The target is a phage protein with this sequence: MTREEMIKIIIKMYNETAEALEKADKEYNNDKKNAKKREVYRYVAAQEAVLNDLCYELEIDDLIDDGLDDEEK

The starting binder is a nanobody, numbered sequentially along its chain: QVQLAESGGGLVQPGGSLRLSCSASGGGFGFYSLGWYRQAPGKQRELVASIEAGLEQKTNYADSVKGRFTISRDNVEKRVYLEMNNLKPEDTAVYYCNAVRKKTEYWGQGTQVTVSS

Structure prediction before any mutation:
Amino acid sequence: MTREEMIKIIIKMYNETAEALEKADKEYNNDKKNAKKREVYRYVAAQEAVLNDLCYELEIDDLIDDGLDDEEK
Amino acid sequence: QVQLAESGGGLVQPGGSLRLSCSASGGGFGFYSLGWYRQAPGKQRELVASIEAGLEQKTNYADSVKGRFTISRDNVEKRVYLEMNNLKPEDTAVYYCNAVRKKTEYWGQGTQVTVSS
């Protein structure tokens, strides 16, 4: 497996987790007294935090769109 | 786009404690270096404490606050904190939360901290 292929897998994992976090965040914010929804939110948020650290340490965080315009336009 | 909101400021007596909180919204919180700055009337804004992204989460403090203030971050709850102990009148200022990534920098609105007897 090449470095490029590994990076693609990691970025895919991050993007999928970020989408799941956005969904969990919306569901939790619509029902903030729901302990189950808070648990799901925190679970996905913890996954996203670990993948953040991984991408940051590998210096590939620039490949992740955080809602800003594409930096290479 | 990160949006930052500070809370926890107020009036406290010398020797007292306050905990400032800064909540963030937007993606990629864990990619940002975070900091607390303060600005007293008639003075320039100065760094109080910072905490880097990544696993190390290296902290830096202004000499005037070392041993009294502690910065920390919660990448799950998307918050940064400043625990302020043994407060002095010289700590009176508006405190600002800051988030920095390679090409972007965000600031909160500020929260007033007043230390007076």

All structures and binding effects described here are computed predictions, and none has been measured.

If Gly30→Ser were made in the binder's CDR1, binding would probably be severely compromised. The backbone of Gly30 hydrogen-bonds to the target's Asn52, whereas the serine design cannot be placed reliably on the target. The loop may need glycine's flexibility or small size here.

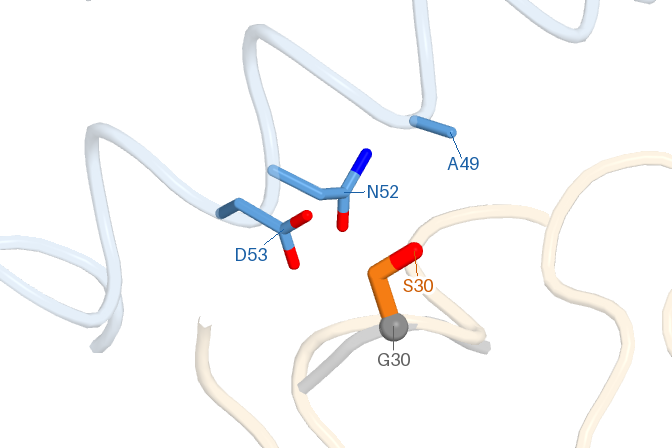
Gly30→Ser is shown with the old residue in gray, the new in orange and the target's Ala49, Asn52 and Asp53 in blue. Throughout, dashed lines are the polar contacts of just the one model drawn; the description keeps to bonds found in a majority of the models.

Binding by the Gly26→Leu variant is predicted to surpass that of the starting binder. Neither residue at this CDR1 position touches the target consistently, so the contacts leave the gain unexplained. This becomes the working design.

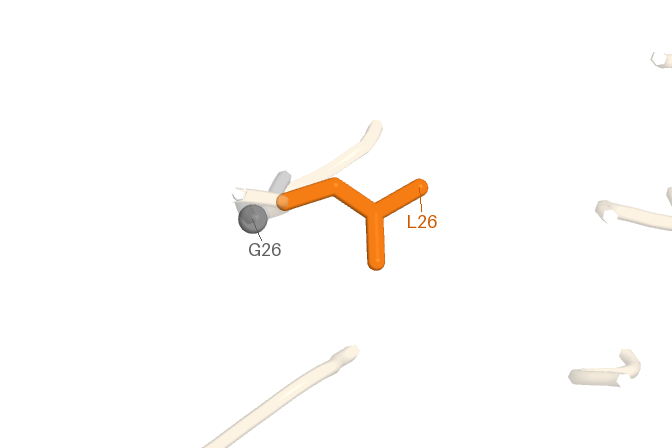
Gly26→Leu is shown with no target residue near enough to draw.

For Phe31→Lys, Leu55→Ile and Arg101→Phe together, predicted binding is sharply down. In the working design, Phe31 lies against a patch including the target's Tyr14 and Ile64, Leu55 in CDR2 rests on the target's Asp53 and Glu57, and Arg101 in CDR3 forms salt bridges with its Asp61 and Asp66. The variant finds no dependable pose. Putting charge on a partly hydrophobic patch and removing it from an acidic one could both be costly.

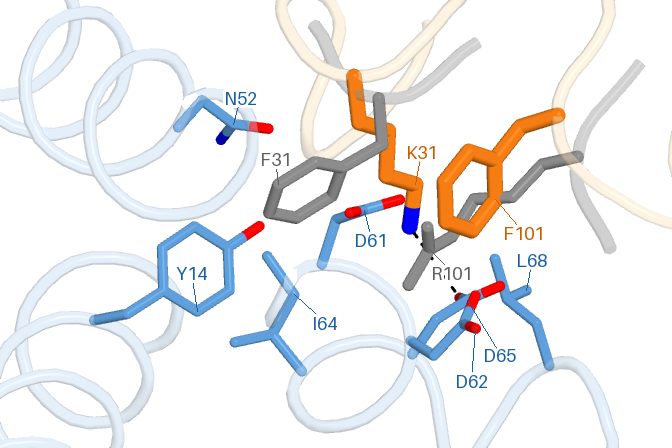
Phe31→Lys and Arg101→Phe appear with target residues including Tyr14, Asp61 and Ile64.

The variant combining Phe31→Leu, Tyr32→Lys and Leu55→Arg gains predicted affinity. In a shifted pose, Leu31 covers less than phenylalanine but still packs against the target's Tyr14 and Ile64 and keeps the backbone hydrogen bond to Asn52. Tyr32 only grazed the target's Leu68, whereas Lys32 lies on Tyr56 and pairs with Asp61 and Asp62. Arg55 adds a salt bridge to the existing backbone bond with the target's Glu57. Positive charge plausibly suits this acidic surface, though no edit can be credited alone. All three enter the working design.

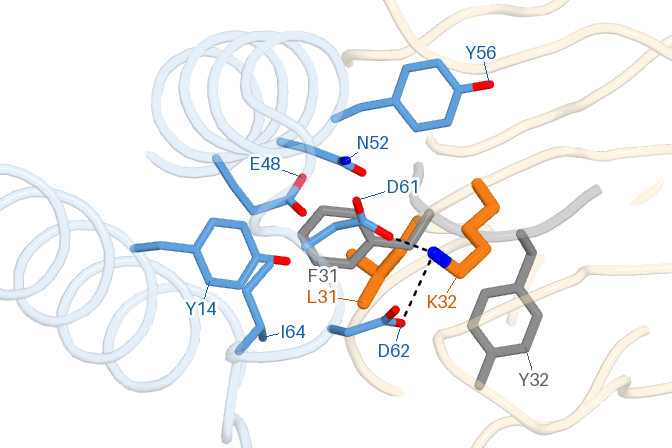
Phe31→Leu and Tyr32→Lys appear with target residues including Tyr14, Tyr56, Asp61, Asp62 and Ile64.

With Arg101→His, binding would probably be weakened. Arginine now forms salt bridges with the target's Asp66 and Asp69. The shorter, mostly neutral histidine hydrogen-bonds to Asp66 and still touches Leu68, but makes neither bridge, which likely accounts for the loss.

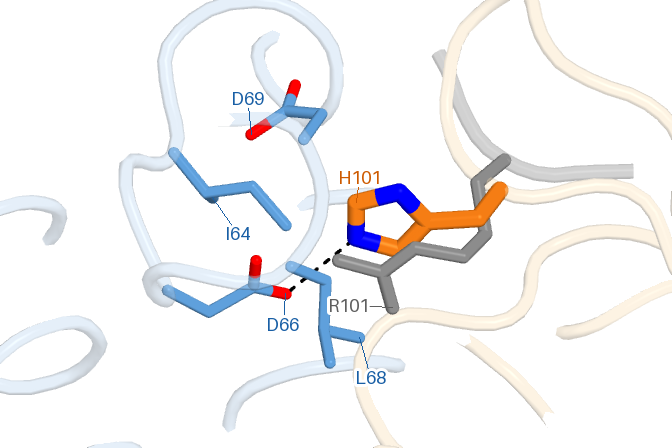
Arg101→His is shown beside the target's Ile64, Asp66, Leu68 and Asp69.

Binding by the Arg101→Phe variant is expected to fall far behind that of the working design. Phenylalanine can offer the aspartates neither charge nor a hydrogen bond, and it holds no lasting contact. The pose moves, and the binder's Lys32 loses its bridge to the target's Asp62.

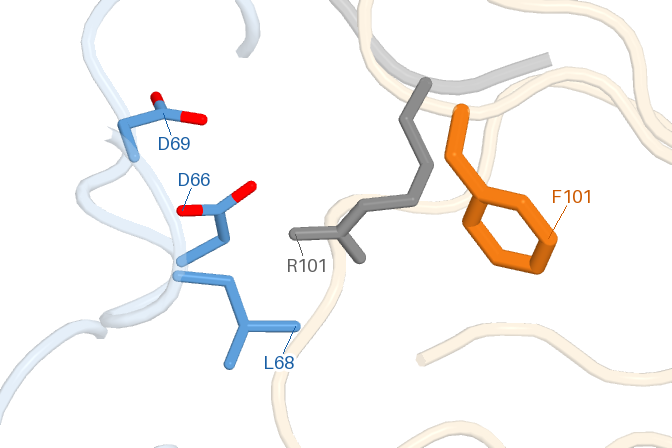
Arg101→Phe is shown beside the target's Asp66, Leu68 and Asp69.

The prediction for Gly27→Asp, Gly30→Asn and Arg55→Ser is that binding drops steeply. The two CDR1 glycines only brushed the target's Asp25 and Asn52; in the altered pose, Asp27 skims its Leu68 and Asn30 meets Ile64. Ser55 keeps the backbone bond to the target's Glu57 without the salt bridge. Lost charge pairing and a stiffer loop may both contribute.

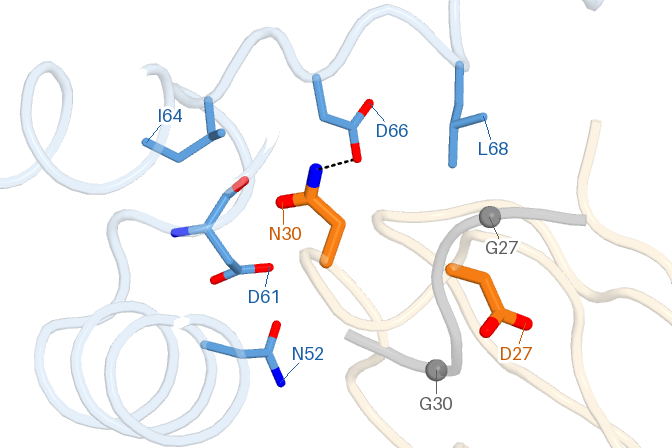
Gly27→Asp and Gly30→Asn appear near the target's Asn52, Ile64 and Leu68, with the old binder overlaid on the new pose.

The variant with Leu31→Gly and Arg101→Leu loses much of its predicted affinity. No reliable pose emerges, perhaps because it gives up both the side chain packed against the target's Tyr14 and Ile64 and the charge paired with Asp66 and Asp69.

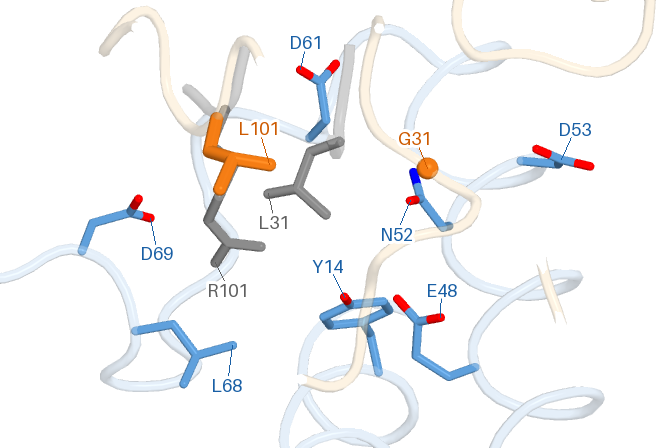
Leu31→Gly and Arg101→Leu are overlaid on the earlier pose, near the target's Tyr14, Asn52 and Asp69.

If Gly54→Phe were made in CDR2, binding would probably suffer. Glycine's backbone hydrogen bond to the target's Asp53 gives way to packing against Ala49. The binder repositions and its Lys32 loses both salt bridges, suggesting that the original pose leaves little room for a side chain here.

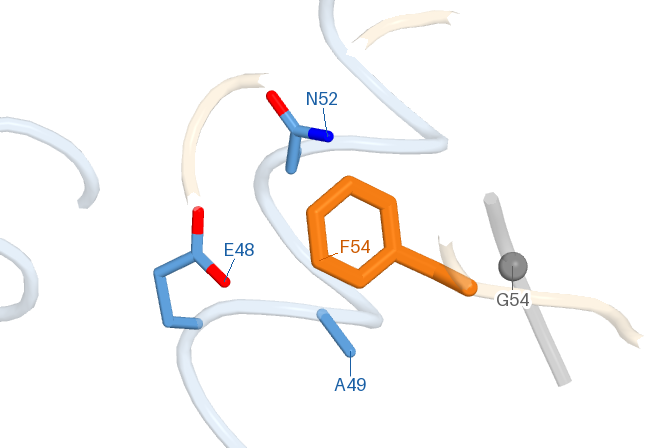
Gly54→Phe appears near the target's Glu48, Ala49 and Asn52, with the old binder overlaid on the new pose.

Binding by the variant with Gly27→Asp and Gly54→Asp is predicted to trail that of the working design badly. Asp27 settles against the target's Leu68, while Asp54 sits against its Asp53 without glycine's backbone bond. The pose changes and the binder's Lys32 again loses its bridges. Repulsion from the acidic target is a plausible cause.

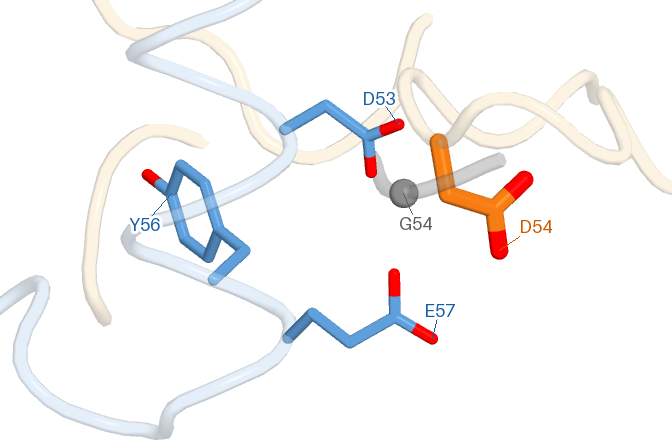
Gly54→Asp is shown beside the target's Asp53, Tyr56 and Glu57.

For Arg55→His with Arg101→Trp, computed binding is far down. His55 retains only the backbone bond to the target's Glu57, and Trp101 finds no stable partner as the binder shifts. The rings apparently cannot replace the arginines' salt bridges to the target's Glu57, Asp66 and Asp69.

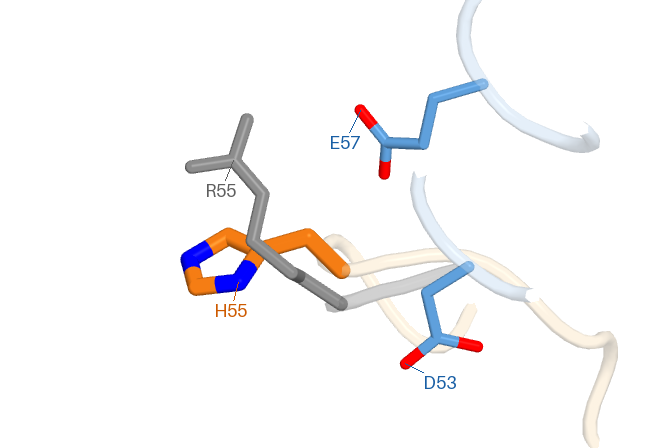
Arg55→His is shown beside the target's Asp53 and Glu57.

The variant with Thr104→Asn and Tyr106→Lys, both in CDR3, gains predicted affinity. Asn104, like threonine, hardly reaches the target. Lys106 gives up tyrosine's hydrogen bond to the target's Asp69 and only brushes Asp69 and Glu72. These contacts explain little, although extra positive charge near the acidic tail may help. Elsewhere, the binder's Leu26 gains packing on the target's Leu21, and Lys102 on its Asp69. Both edits join the working design.

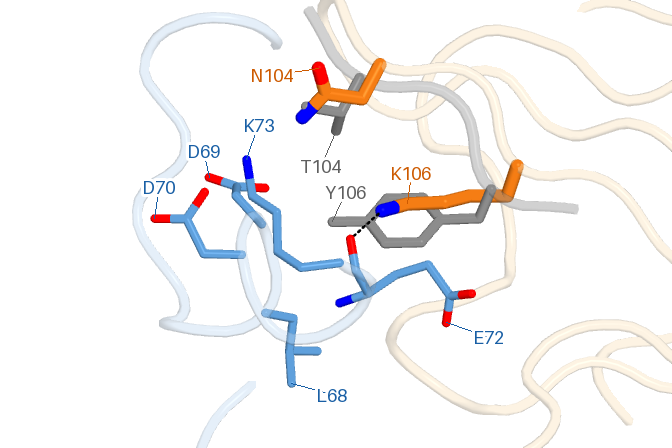
Thr104→Asn and Tyr106→Lys appear with target residues including Asp69, Glu72 and Lys73.

Were Leu31→Tyr, Arg55→Pro and Arg101→His made together, binding would probably be greatly impaired. Tyr31 loses leucine's packing on the target's Ile64 and its backbone bond to Asn52. Pro55, which has neither charge nor a backbone NH, merely rests on the target's Glu57. His101 hydrogen-bonds to the backbone of the target's Asp61 but forms no salt bridges. Any of these losses could matter in the displaced pose.

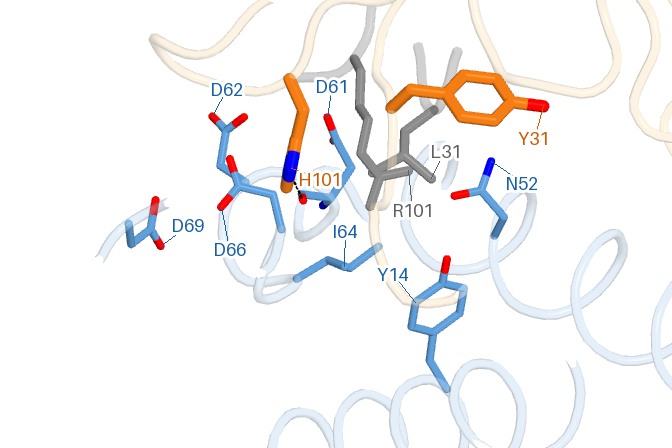
Leu31→Tyr and Arg101→His appear with target residues including Asn52, Asp61, Ile64 and Asp66.

Binding by the variant with Gly27→Pro, Leu31→Ile and Lys106→Asp is expected to lag far behind that of the working design. The pose shifts, and Pro27 takes up the target's Leu21 and Asp25 while the binder's Leu26 loses them. Ile31 keeps the bond to the target's Asn52 but misses Ile64. Asp106 makes no persistent contact, possibly because the acidic tail repels it.

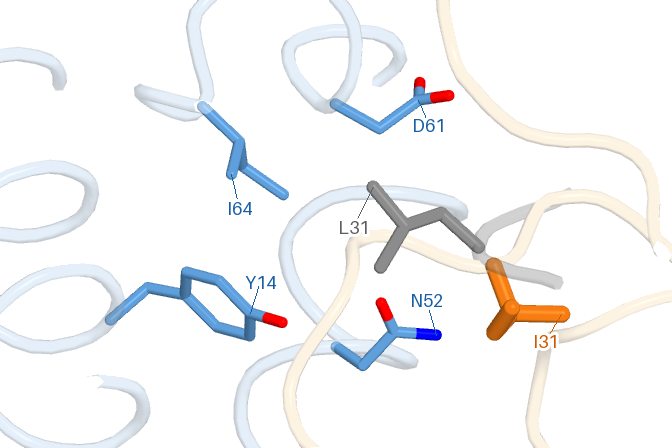
Leu31→Ile is shown beside the target's Tyr14, Asn52, Asp61 and Ile64.

The prediction for Leu26→Met with Leu31→Ile is that binding is down. Met26 keeps leucine's contacts with the target's Glu22 and Asp25 but not Leu21, and Ile31 again misses its Ile64. Both replacements are hydrophobic, so side-chain shape seems to matter at one or both positions.

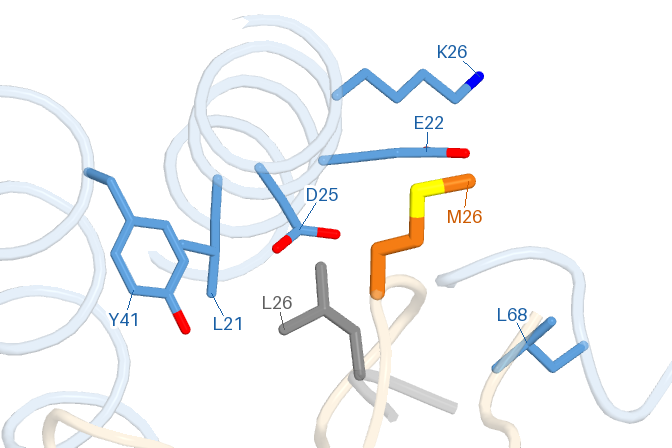
Leu26→Met appears with target residues including Leu21, Glu22 and Asp25.

The variant with Lys32→Ile and Ala53→Gly loses heavily in predicted affinity. Both original residues pack on the target's Tyr56, and lysine also pairs with Asp61 and Asp62. In the new pose, Ile32 lies on the target's Asp66 and Leu68, while Gly53 in CDR2 has no regular contact. The pair appears to release the binder's hold around the target's Tyr56.

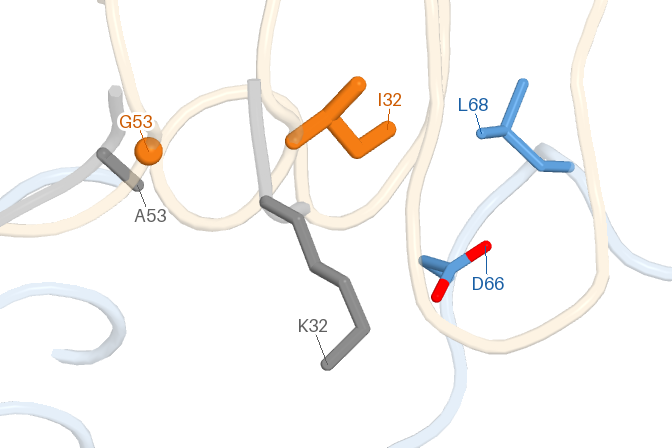
Lys32→Ile and Ala53→Gly appear near the target's Asp66 and Leu68, with the old binder overlaid on the new pose.

If Leu26→Phe, Ala53→Lys and Arg55→Ile were combined, binding would probably be much poorer. The modelled pose is too uncertain to assign contacts. Larger residues may crowd the target's Leu21 and Tyr56, and isoleucine cannot form a salt bridge with its Glu57.

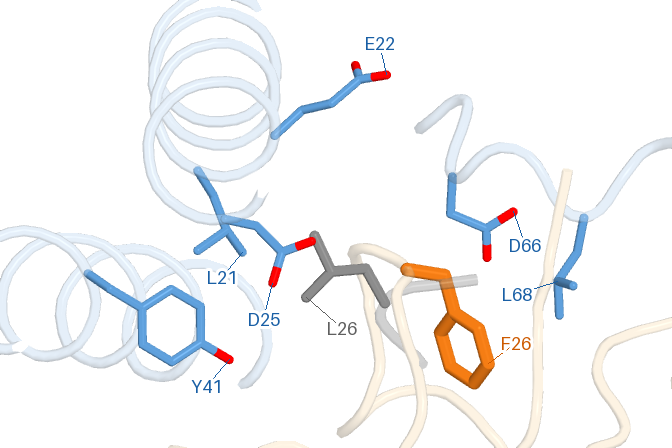
Leu26→Phe appears with target residues including Leu21, Glu22, Asp25 and Tyr41.

Binding by the Arg101→Pro variant is predicted to fall well short of that of the working design. Proline still touches the target's Leu68 but loses the bridges to Asp66 and Asp69, and the binder's Leu31 loses its bond to the target's Asn52. Nonpolar contact alone again seems insufficient at position 101.

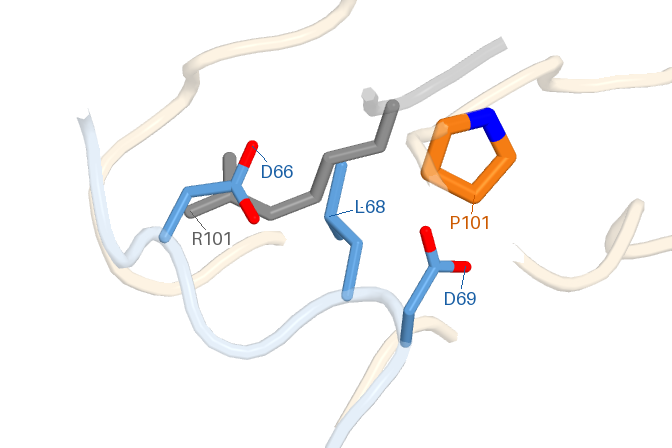
Arg101→Pro is shown beside the target's Asp66, Leu68 and Asp69.

The best design overall carries Gly26→Leu, Phe31→Leu, Tyr32→Lys, Leu55→Arg, Thr104→Asn and Tyr106→Lys. Its predicted binding is far better than the starting binder's, with moderate confidence in the modelled interface.

Its sequence is: QVQLAESGGGLVQPGGSLRLSCSASLGGFGLKSLGWYRQAPGKQRELVASIEAGREQKTNYADSVKGRFTISRDNVEKRVYLEMNNLKPEDTAVYYCNAVRKKNEKWGQGTQVTVSS

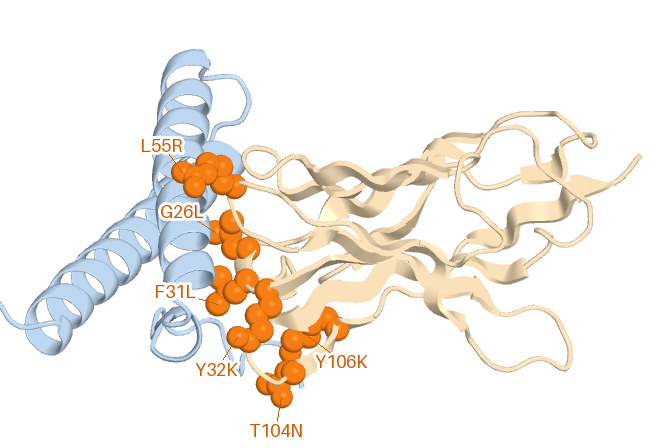
The final complex shows the target in pale blue, the binder in pale orange and the edited side chains as orange spheres.

Against this target, the predictions favor long, positively charged side chains facing the acidic patches. The evidence is clearest for the binder's Arg101, which pairs with the target's Asp66 and Asp69. Support for Lys32, facing the target's Asp61 and Asp62, and Arg55, facing its Glu57, comes from combined edits. Other salt bridges were never edited: the binder's Lys102 with the target's Asp69, and framework residues Glu77 with its Arg38 and Arg42, and Lys78 with its Glu48.

Among the uncharged binder positions, the predictions favor leucine at 26 and 31, against the target's Leu21 and Ile64, glycine at 30 and 54 and, less certainly, alanine at 53 against the target's Tyr56. They argue against replacing Arg101 with a neutral residue or enlarging those glycines. More tentatively, since these edits came only in combinations, they also disfavor replacing Gly27, removing the charge at 32 or 55, and adding aspartates near the target's acidic surface.